A methionine in a loop, followed by proline, cysteine and histidine, marks this site on cystatin-B from the Fasciolidae liver flukes. A valine-rich hairpin and the N-terminal segment also belong to the site, which faces a 91-residue minibinder.

Target: MLCGGTTDTRTPDAGEKTKLEKVLREQLESHIGHTPQTVEVIEICTQVVAGTNYFAKVKIGDEDYIHARVFEAMPCHGGGVKVHSVQKNKTAADSLKYF

Starting binder: DEKPLEIYYFEEDGNIFIKVASKPFIVNGKKYYPVAIINIKKDKYGSLLDDEDGNIVSEEEIRKIKRLYKLFKKFKKKAKKEIKKELKKLQ

Predicted starting complex, target first:
């Protein structure tokens, strides 16, 4: 895989899950307009850019899913992690895609 | 003295990659983040610039901004040298 393409969908490892859920708990409300009932990252795919873009399937309540795009900068570029954008009104069955 | 490039190894889809980056370029008040990446096993190489939001800067934008094009060209040359050094360590 060359840079710029997205990977296959997979389960995040423990470190990825912790990192993503932390930033989503901190920042999702501003993107979805309410406080989520839960924040659980179910699956991800990634895109290698200068840092990394994560595309995450996130369960935010009973039968309530979103897809989130999270950008992590390289350490030499600041190392920050932020929620870039969200696609609302997803189901468990909706496939992750680049957005 | 030139500042050293940052070097990162990462795994993805059963492959091992070397990612090499420098500090961002600042051109006309905008930051551009350069990276070069090689897939060690497949000997595939690529380089790109992002903006601050992780969007890839188009080749069209790079070519339109002469200073950015020059900086990126210099980065690519330096990154290839650094990647060759890293690959030798693995032999």

All structures and binding changes here are computed predictions, not observations. Each variant places substitutions in the binder's parent sequence, the best design so far.

## Variant 1

Lys23 to Thr alters a loop residue without steady target contact, and Ile37 to Met a strand residue resting on target Cys3 and Val48. Predicted binding is about the same as the parent's. Met37 keeps Val48 and trades Cys3 for Leu2, plausibly an even hydrophobic exchange.

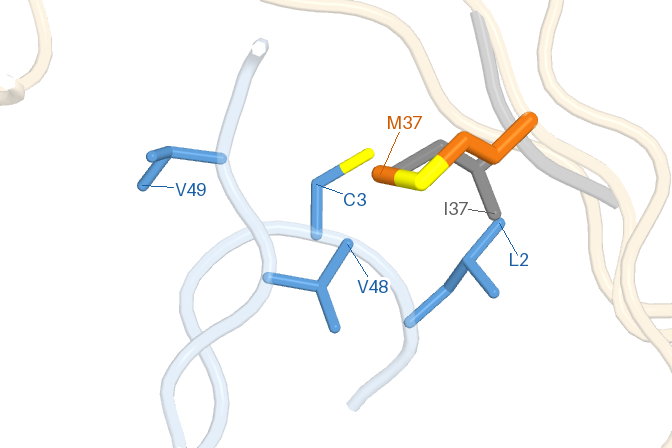
Ile37 to Met near target Leu2, Cys3, Val48 and Val49, with the old side chain gray, the new orange and the target blue. Here and below, any dashes link polar atoms that lie close in one sampled model; the text follows the consensus of the predictions, so the two can differ.

## Variant 2

Glu52 to Leu comes with Asn55 to Asp. Glu52 grazes target Phe71 and Lys82, while Asn55 hydrogen-bonds to target Arg69. Predicted affinity is far lower. No reliable binding arrangement emerges, and neither substitution can be singled out.

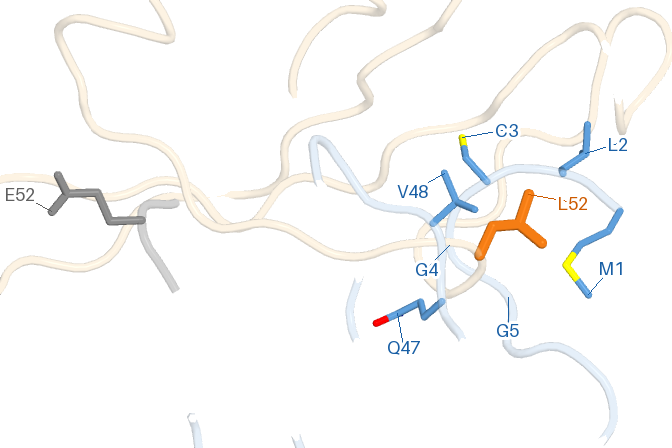
Glu52 to Leu, overlaid on the parent's pose, with target Met1 through Gly5, Gln47 and Val48.

## Variant 3

Glu52 to Ala shortens the side chain brushing target Phe71 and Lys82. Modelled binding holds. Alanine makes the same faint contacts, so the carboxylate appears dispensable.

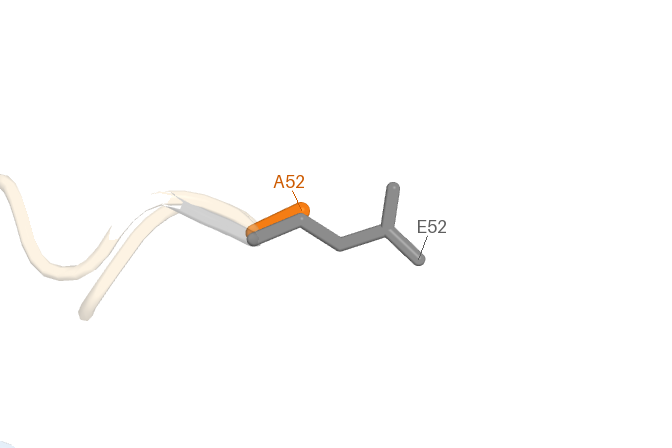
Glu52 to Ala, with no target residue close enough to draw.

## Variant 4

Glu6 to Ile and Tyr8 to Asp alter the first strand, where Glu6 meets target Cys76 and Tyr8 covers target Met74 and Pro75. Predicted affinity comes out even. Ile6 retains Cys76, while Asp8 loses steady contact. Either the ring matters little or isoleucine compensates.

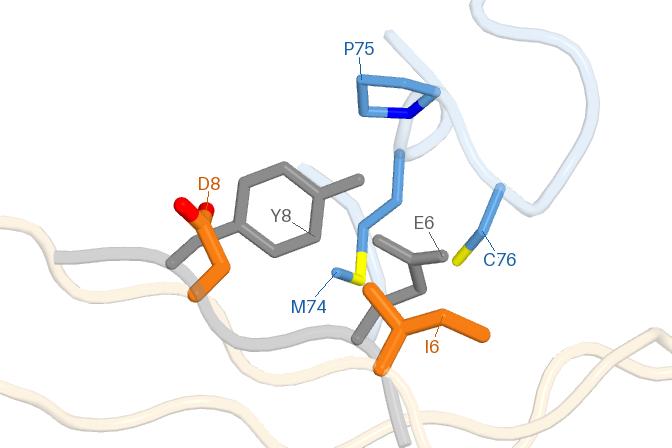
Tyr8 to Asp and Glu6 to Ile beside target Met74, Pro75 and Cys76.

## Variant 5

Ser22 to Gly and Tyr33 to Lys change residues that hold target His77, through a backbone hydrogen bond and ring packing respectively. Predicted binding is far weaker, with no dependable placement. A looser loop, the missing ring, or both could be responsible.

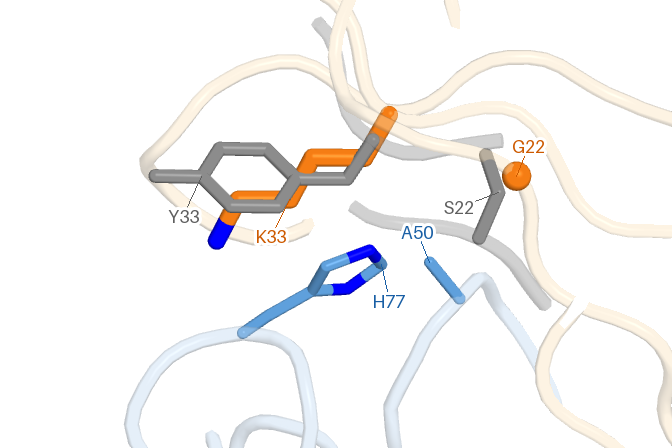
Tyr33 to Lys and Ser22 to Gly with target Ala50 and His77.

## Variant 6

Ala21 to Pro changes a strand residue touching target Met74. Computed affinity is about the same. Pro21 adds target Cys76, and binder Pro24 and Asp50 gain contacts, but Glu6 loses Cys76 and Ile37 loses target Cys3. These shifts may cancel.

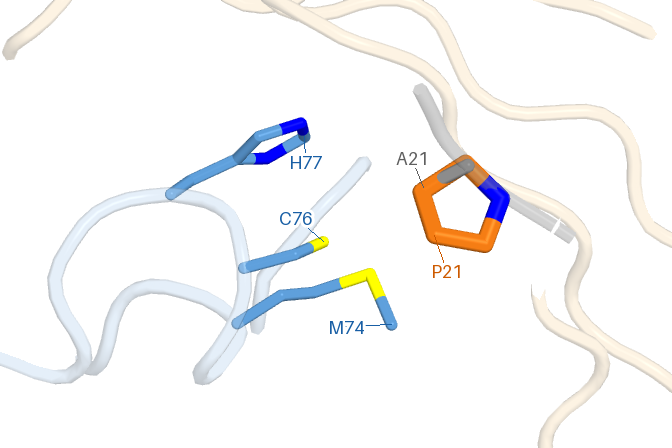
Ala21 to Pro near target Met74, Cys76 and His77.

## Variant 7

Ala21 to Ile enlarges the residue against target Met74, and Gly54 to Ser alters a loop whose backbone hydrogen-bonds to target Asn53 and Arg69. Predicted binding worsens sharply, leaving no trustworthy complex. Either added side chain could crowd the interface.

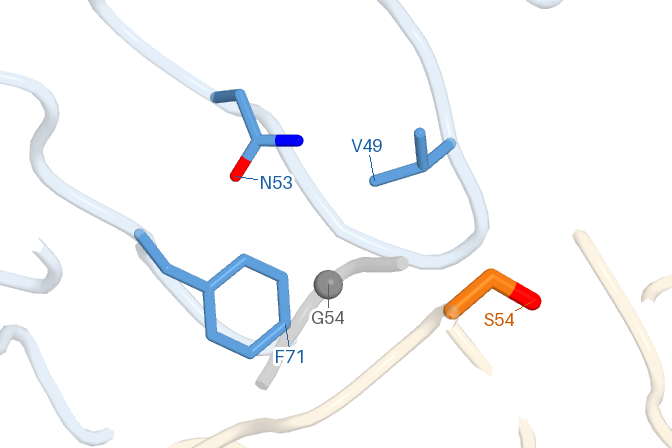
Gly54 to Ser, overlaid on the parent's pose, with target Val49, Asn53 and Phe71.

## Variant 8

Asp50 to Asn neutralizes a strand residue that lies against target Val49 and Ala50 and hydrogen-bonds to the Ala50 backbone. Predicted affinity comes out far ahead, and this becomes the parent sequence.

Asn50 keeps those contacts. Binder Pro24, Tyr33 and Val35 gain packing with target His77, Phe71 and Met74 respectively, while Lys19 loses its bond to target Ala50. An amide is probably cheaper than a charge to bury against this nonpolar hairpin.

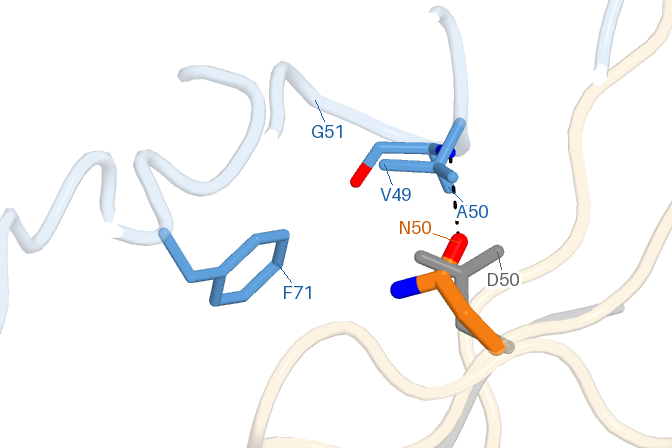
Asp50 to Asn with target Val49, Ala50, Gly51 and Phe71.

## Variant 9

Gly54 to Ile adds a branched side chain where the backbone bonds to target Asn53 and Arg69. Predicted binding is far weaker, and the binder finds no convincing position. Both replacements tried here accompany large losses, suggesting that the loop needs glycine's small size or backbone freedom.

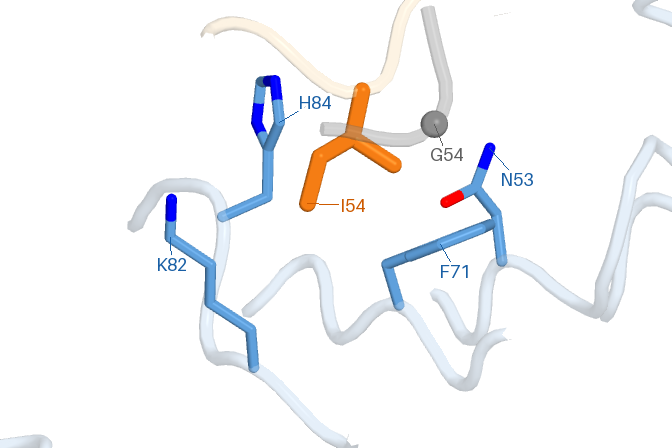
Gly54 to Ile near target Asn53, Phe71, Lys82 and His84.

## Variant 10

Glu6 to Phe changes the residue on target Cys76, and Tyr45 to Phe one that skims target Leu2. Predicted affinity is higher, and both substitutions enter the parent sequence.

Each phenylalanine keeps its predecessor's contact. Binder Val35 shifts from target Met74 to Val49, and the recent Pro24 and Tyr33 contacts lapse. A nonpolar ring may suit cysteine better than a carboxylate does, but the credit cannot be divided.

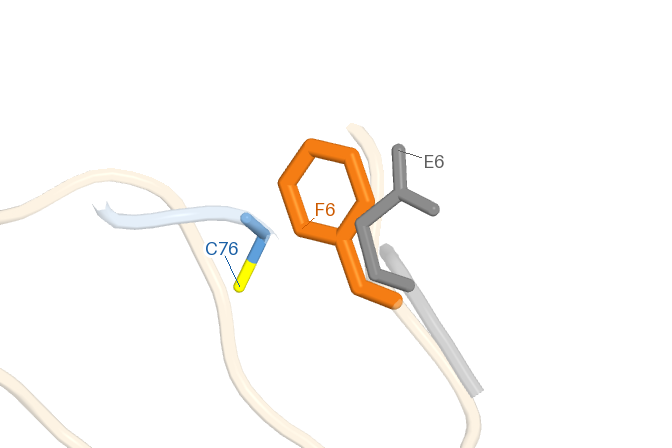
Glu6 to Phe beside target Cys76.

## Variant 11

Lys19 to Met replaces a residue that touches target Met74 and hydrogen-bonds to the backbone of target Val49 and Gly51. Lys70 to Arg alters a helix position without steady contact. Modelled binding holds. Met19 keeps only the packing, which may offset the lost bonds by sparing the burial of a charge.

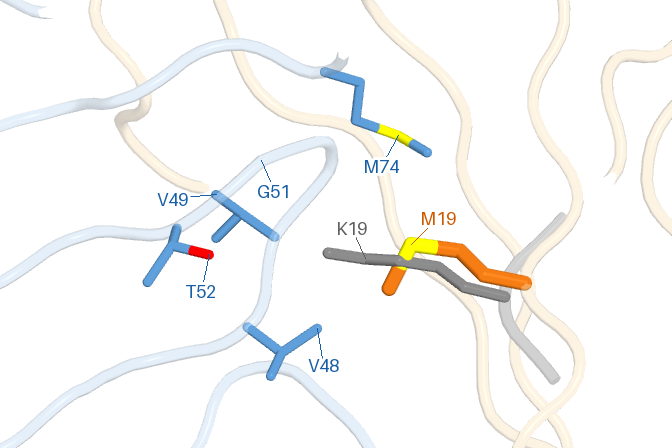
Lys19 to Met with target Val48, Val49, Gly51, Thr52 and Met74.

## Variant 12

Lys19 to Met, again removing the amine bonded to the hairpin, is paired with Ala21 to Val. Both original residues touch target Met74. Predicted affinity comes out even. Met19 stays on Met74 while Val21 moves to target Ala50, apparently an exchange without net benefit.

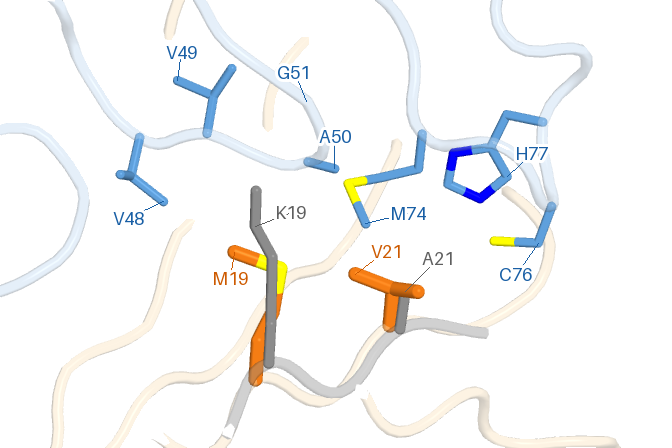
Lys19 to Met and Ala21 to Val near target Val49, Ala50, Gly51 and Met74.

## Variant 13

Ala21 to Val enlarges the residue on target Met74, while Ile37 to Val trims the one on target Leu2 and Cys3. Predicted binding is stronger, and the pair joins the parent sequence.

Val37 keeps both partners, and Val21 spans target Ala50, Met74 and His77. Valine may fill the space between the two target loops, but it brought no gain alongside Met19, so any benefit could depend on Lys19 or Val37.

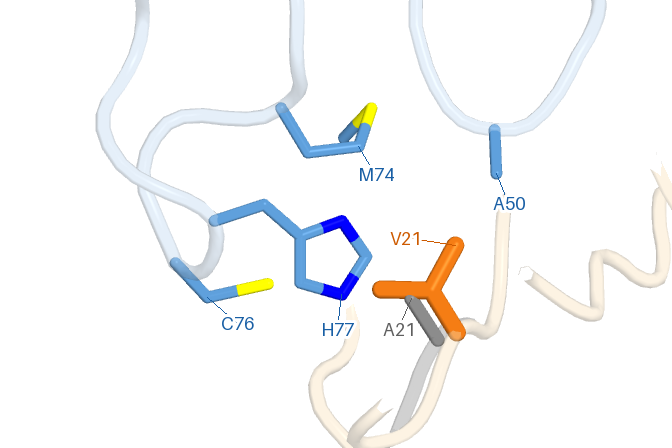
Ala21 to Val among target Ala50, Met74, Cys76 and His77.

## Variant 14

Lys77 to Arg changes a binder helix residue with no steady target contact. Computed affinity is about the same. Arginine keeps the charge and likewise stays clear of the target.

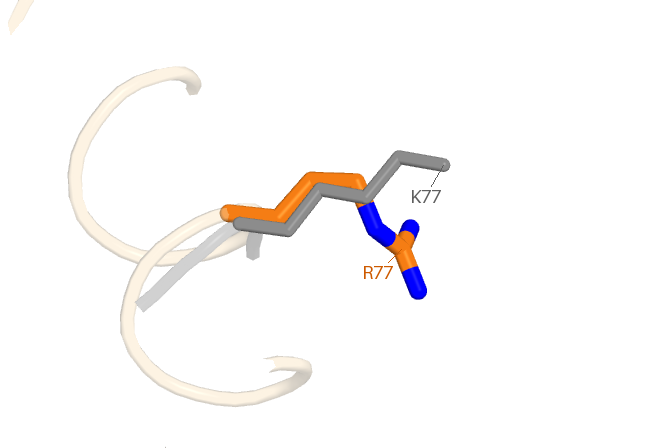
Lys77 to Arg, with no target residue within drawing range.

## Variant 15

Lys23 to Gln alters a residue grazing target His77, and Asp53 to Glu lengthens one salt-bridged to target Lys82. Predicted binding holds. Gln23 still grazes His77, while Glu53 loses the bridge and only brushes target Asn53, Arg69, Phe71 and His84. The ion pair seems to contribute little.

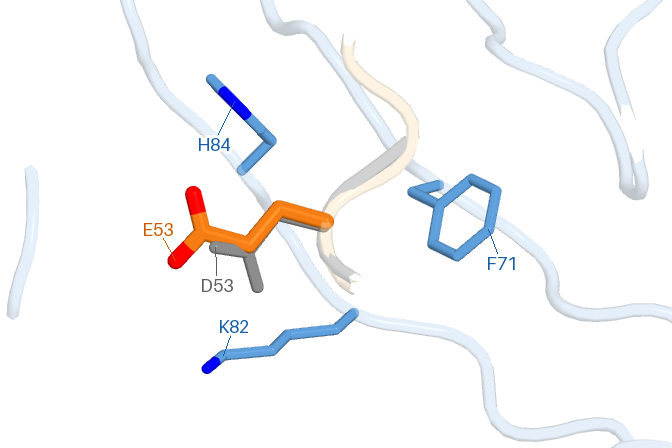
Asp53 to Glu near target Phe71, Lys82 and His84.

## Variant 16

Val37 to Tyr and Glu52 to Phe put rings in place of residues lying on target Leu2 and Cys3, and skimming target Phe71 and Lys82, respectively. Predicted affinity comes out behind.

Phe52 remains peripheral, while Tyr37 trades Leu2 for target Val48. Binder Glu12 gains a hydrogen bond to target Thr46, but Phe17, Val21 and Ile56 lose target Leu2, His77 and Gly4 respectively. Tyrosine's bulk may displace the N-terminal segment, though its effect is not isolated.

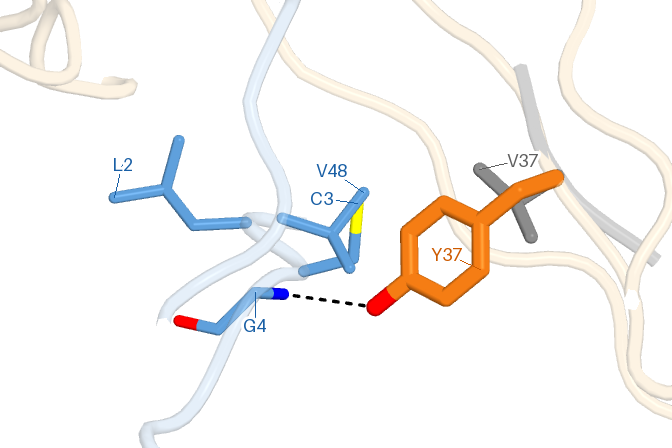
Val37 to Tyr with target Leu2, Cys3, Gly4 and Val48.

## Variant 17

Phe45 to Val shrinks a residue brushing target Leu2, and Asp53 to Ala removes the partner of target Lys82. Predicted binding is about the same as the parent's. Both new residues make only glancing contacts, again suggesting that the salt bridge is optional.

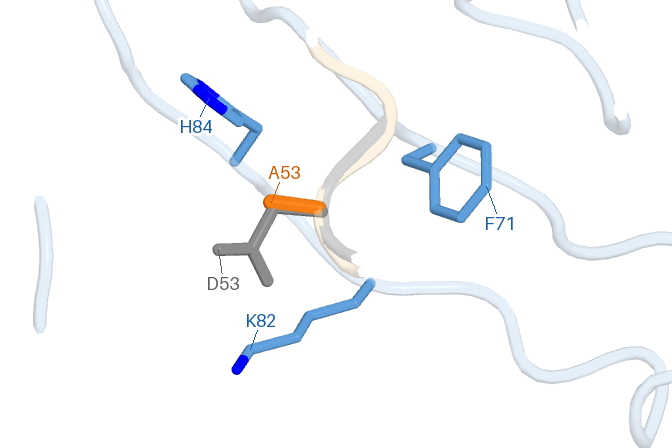
Asp53 to Ala near target Phe71, Lys82 and His84.

## Variant 18

Phe6 to Ile and Phe17 to Pro remove the rings on target Cys76 and Leu2 respectively. Predicted affinity is lower.

Ile6 retains Cys76, but Pro17 has no steady contact. Binder Phe10 also leaves target Val48, and Lys19 loses its bond to target Val49. Proline may distort the strand it shares with Lys19, although Ile6 could contribute.

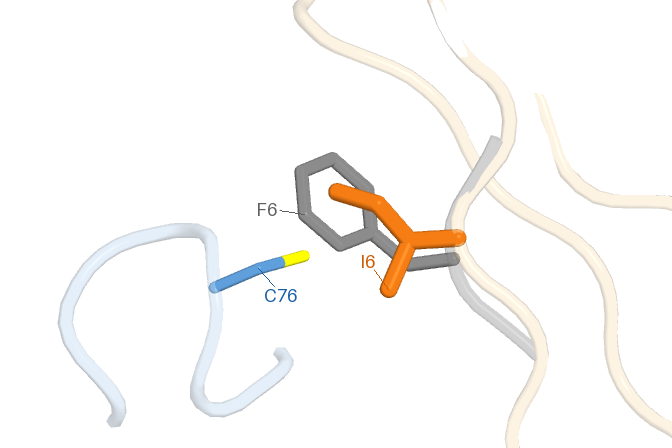
Phe6 to Ile beside target Cys76.

## What the target wants

The best design is variant 13, carrying Phe6, Val21, Val37, Phe45 and Asn50. It is predicted to bind far more strongly than the starting binder, with a confidently modelled interface.

Final binder: DEKPLFIYYFEEDGNIFIKVVSKPFIVNGKKYYPVAVINIKKDKFGSLLNDEDGNIVSEEEIRKIKRLYKLFKKFKKKAKKEIKKELKKLQ

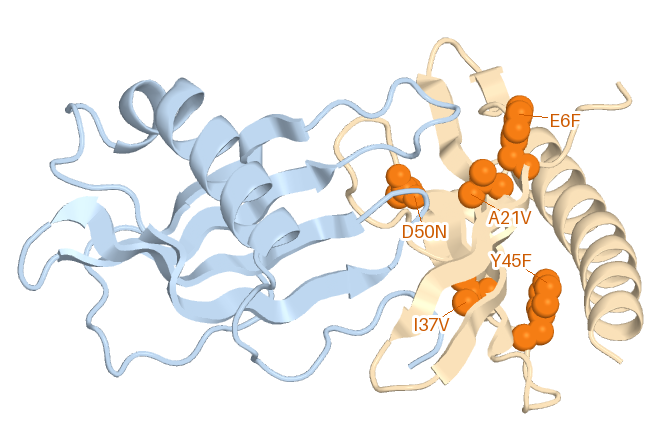
The final complex, with the target pale blue, the binder pale orange and side chains that differ from the start as orange spheres.

The predictions favor a largely nonpolar surface around the target's Val48 to Gly51 hairpin, supplied by binder Phe10, Val35, Leu48 and Ile56. The clearest preference is at binder position 50, for a neutral amide that still hydrogen-bonds to the hairpin backbone.

Against the target's Met74 to His77 loop, the favored design places aromatic rings at 6 and 33, serine at 22 and valine at 21. Target Leu2 and Cys3 suit a modest aliphatic residue at 37, with Phe17 alongside. Binder Gly54 and Asn55 supply hydrogen bonds around target Arg69. These preferences, apart from Asn50 and Gly54, rest on paired substitutions or on contacts alone.

Methionine is tolerated at 19, and positions 23, 45, 53, 70 and 77 accept the replacements tried. The predictions argue against a negative charge at 50 and a side chain at 54. With less certainty, they also disfavor aspartate at 55, tyrosine at 37, proline at 17, and changing both Ser22 and Tyr33 beside target His77.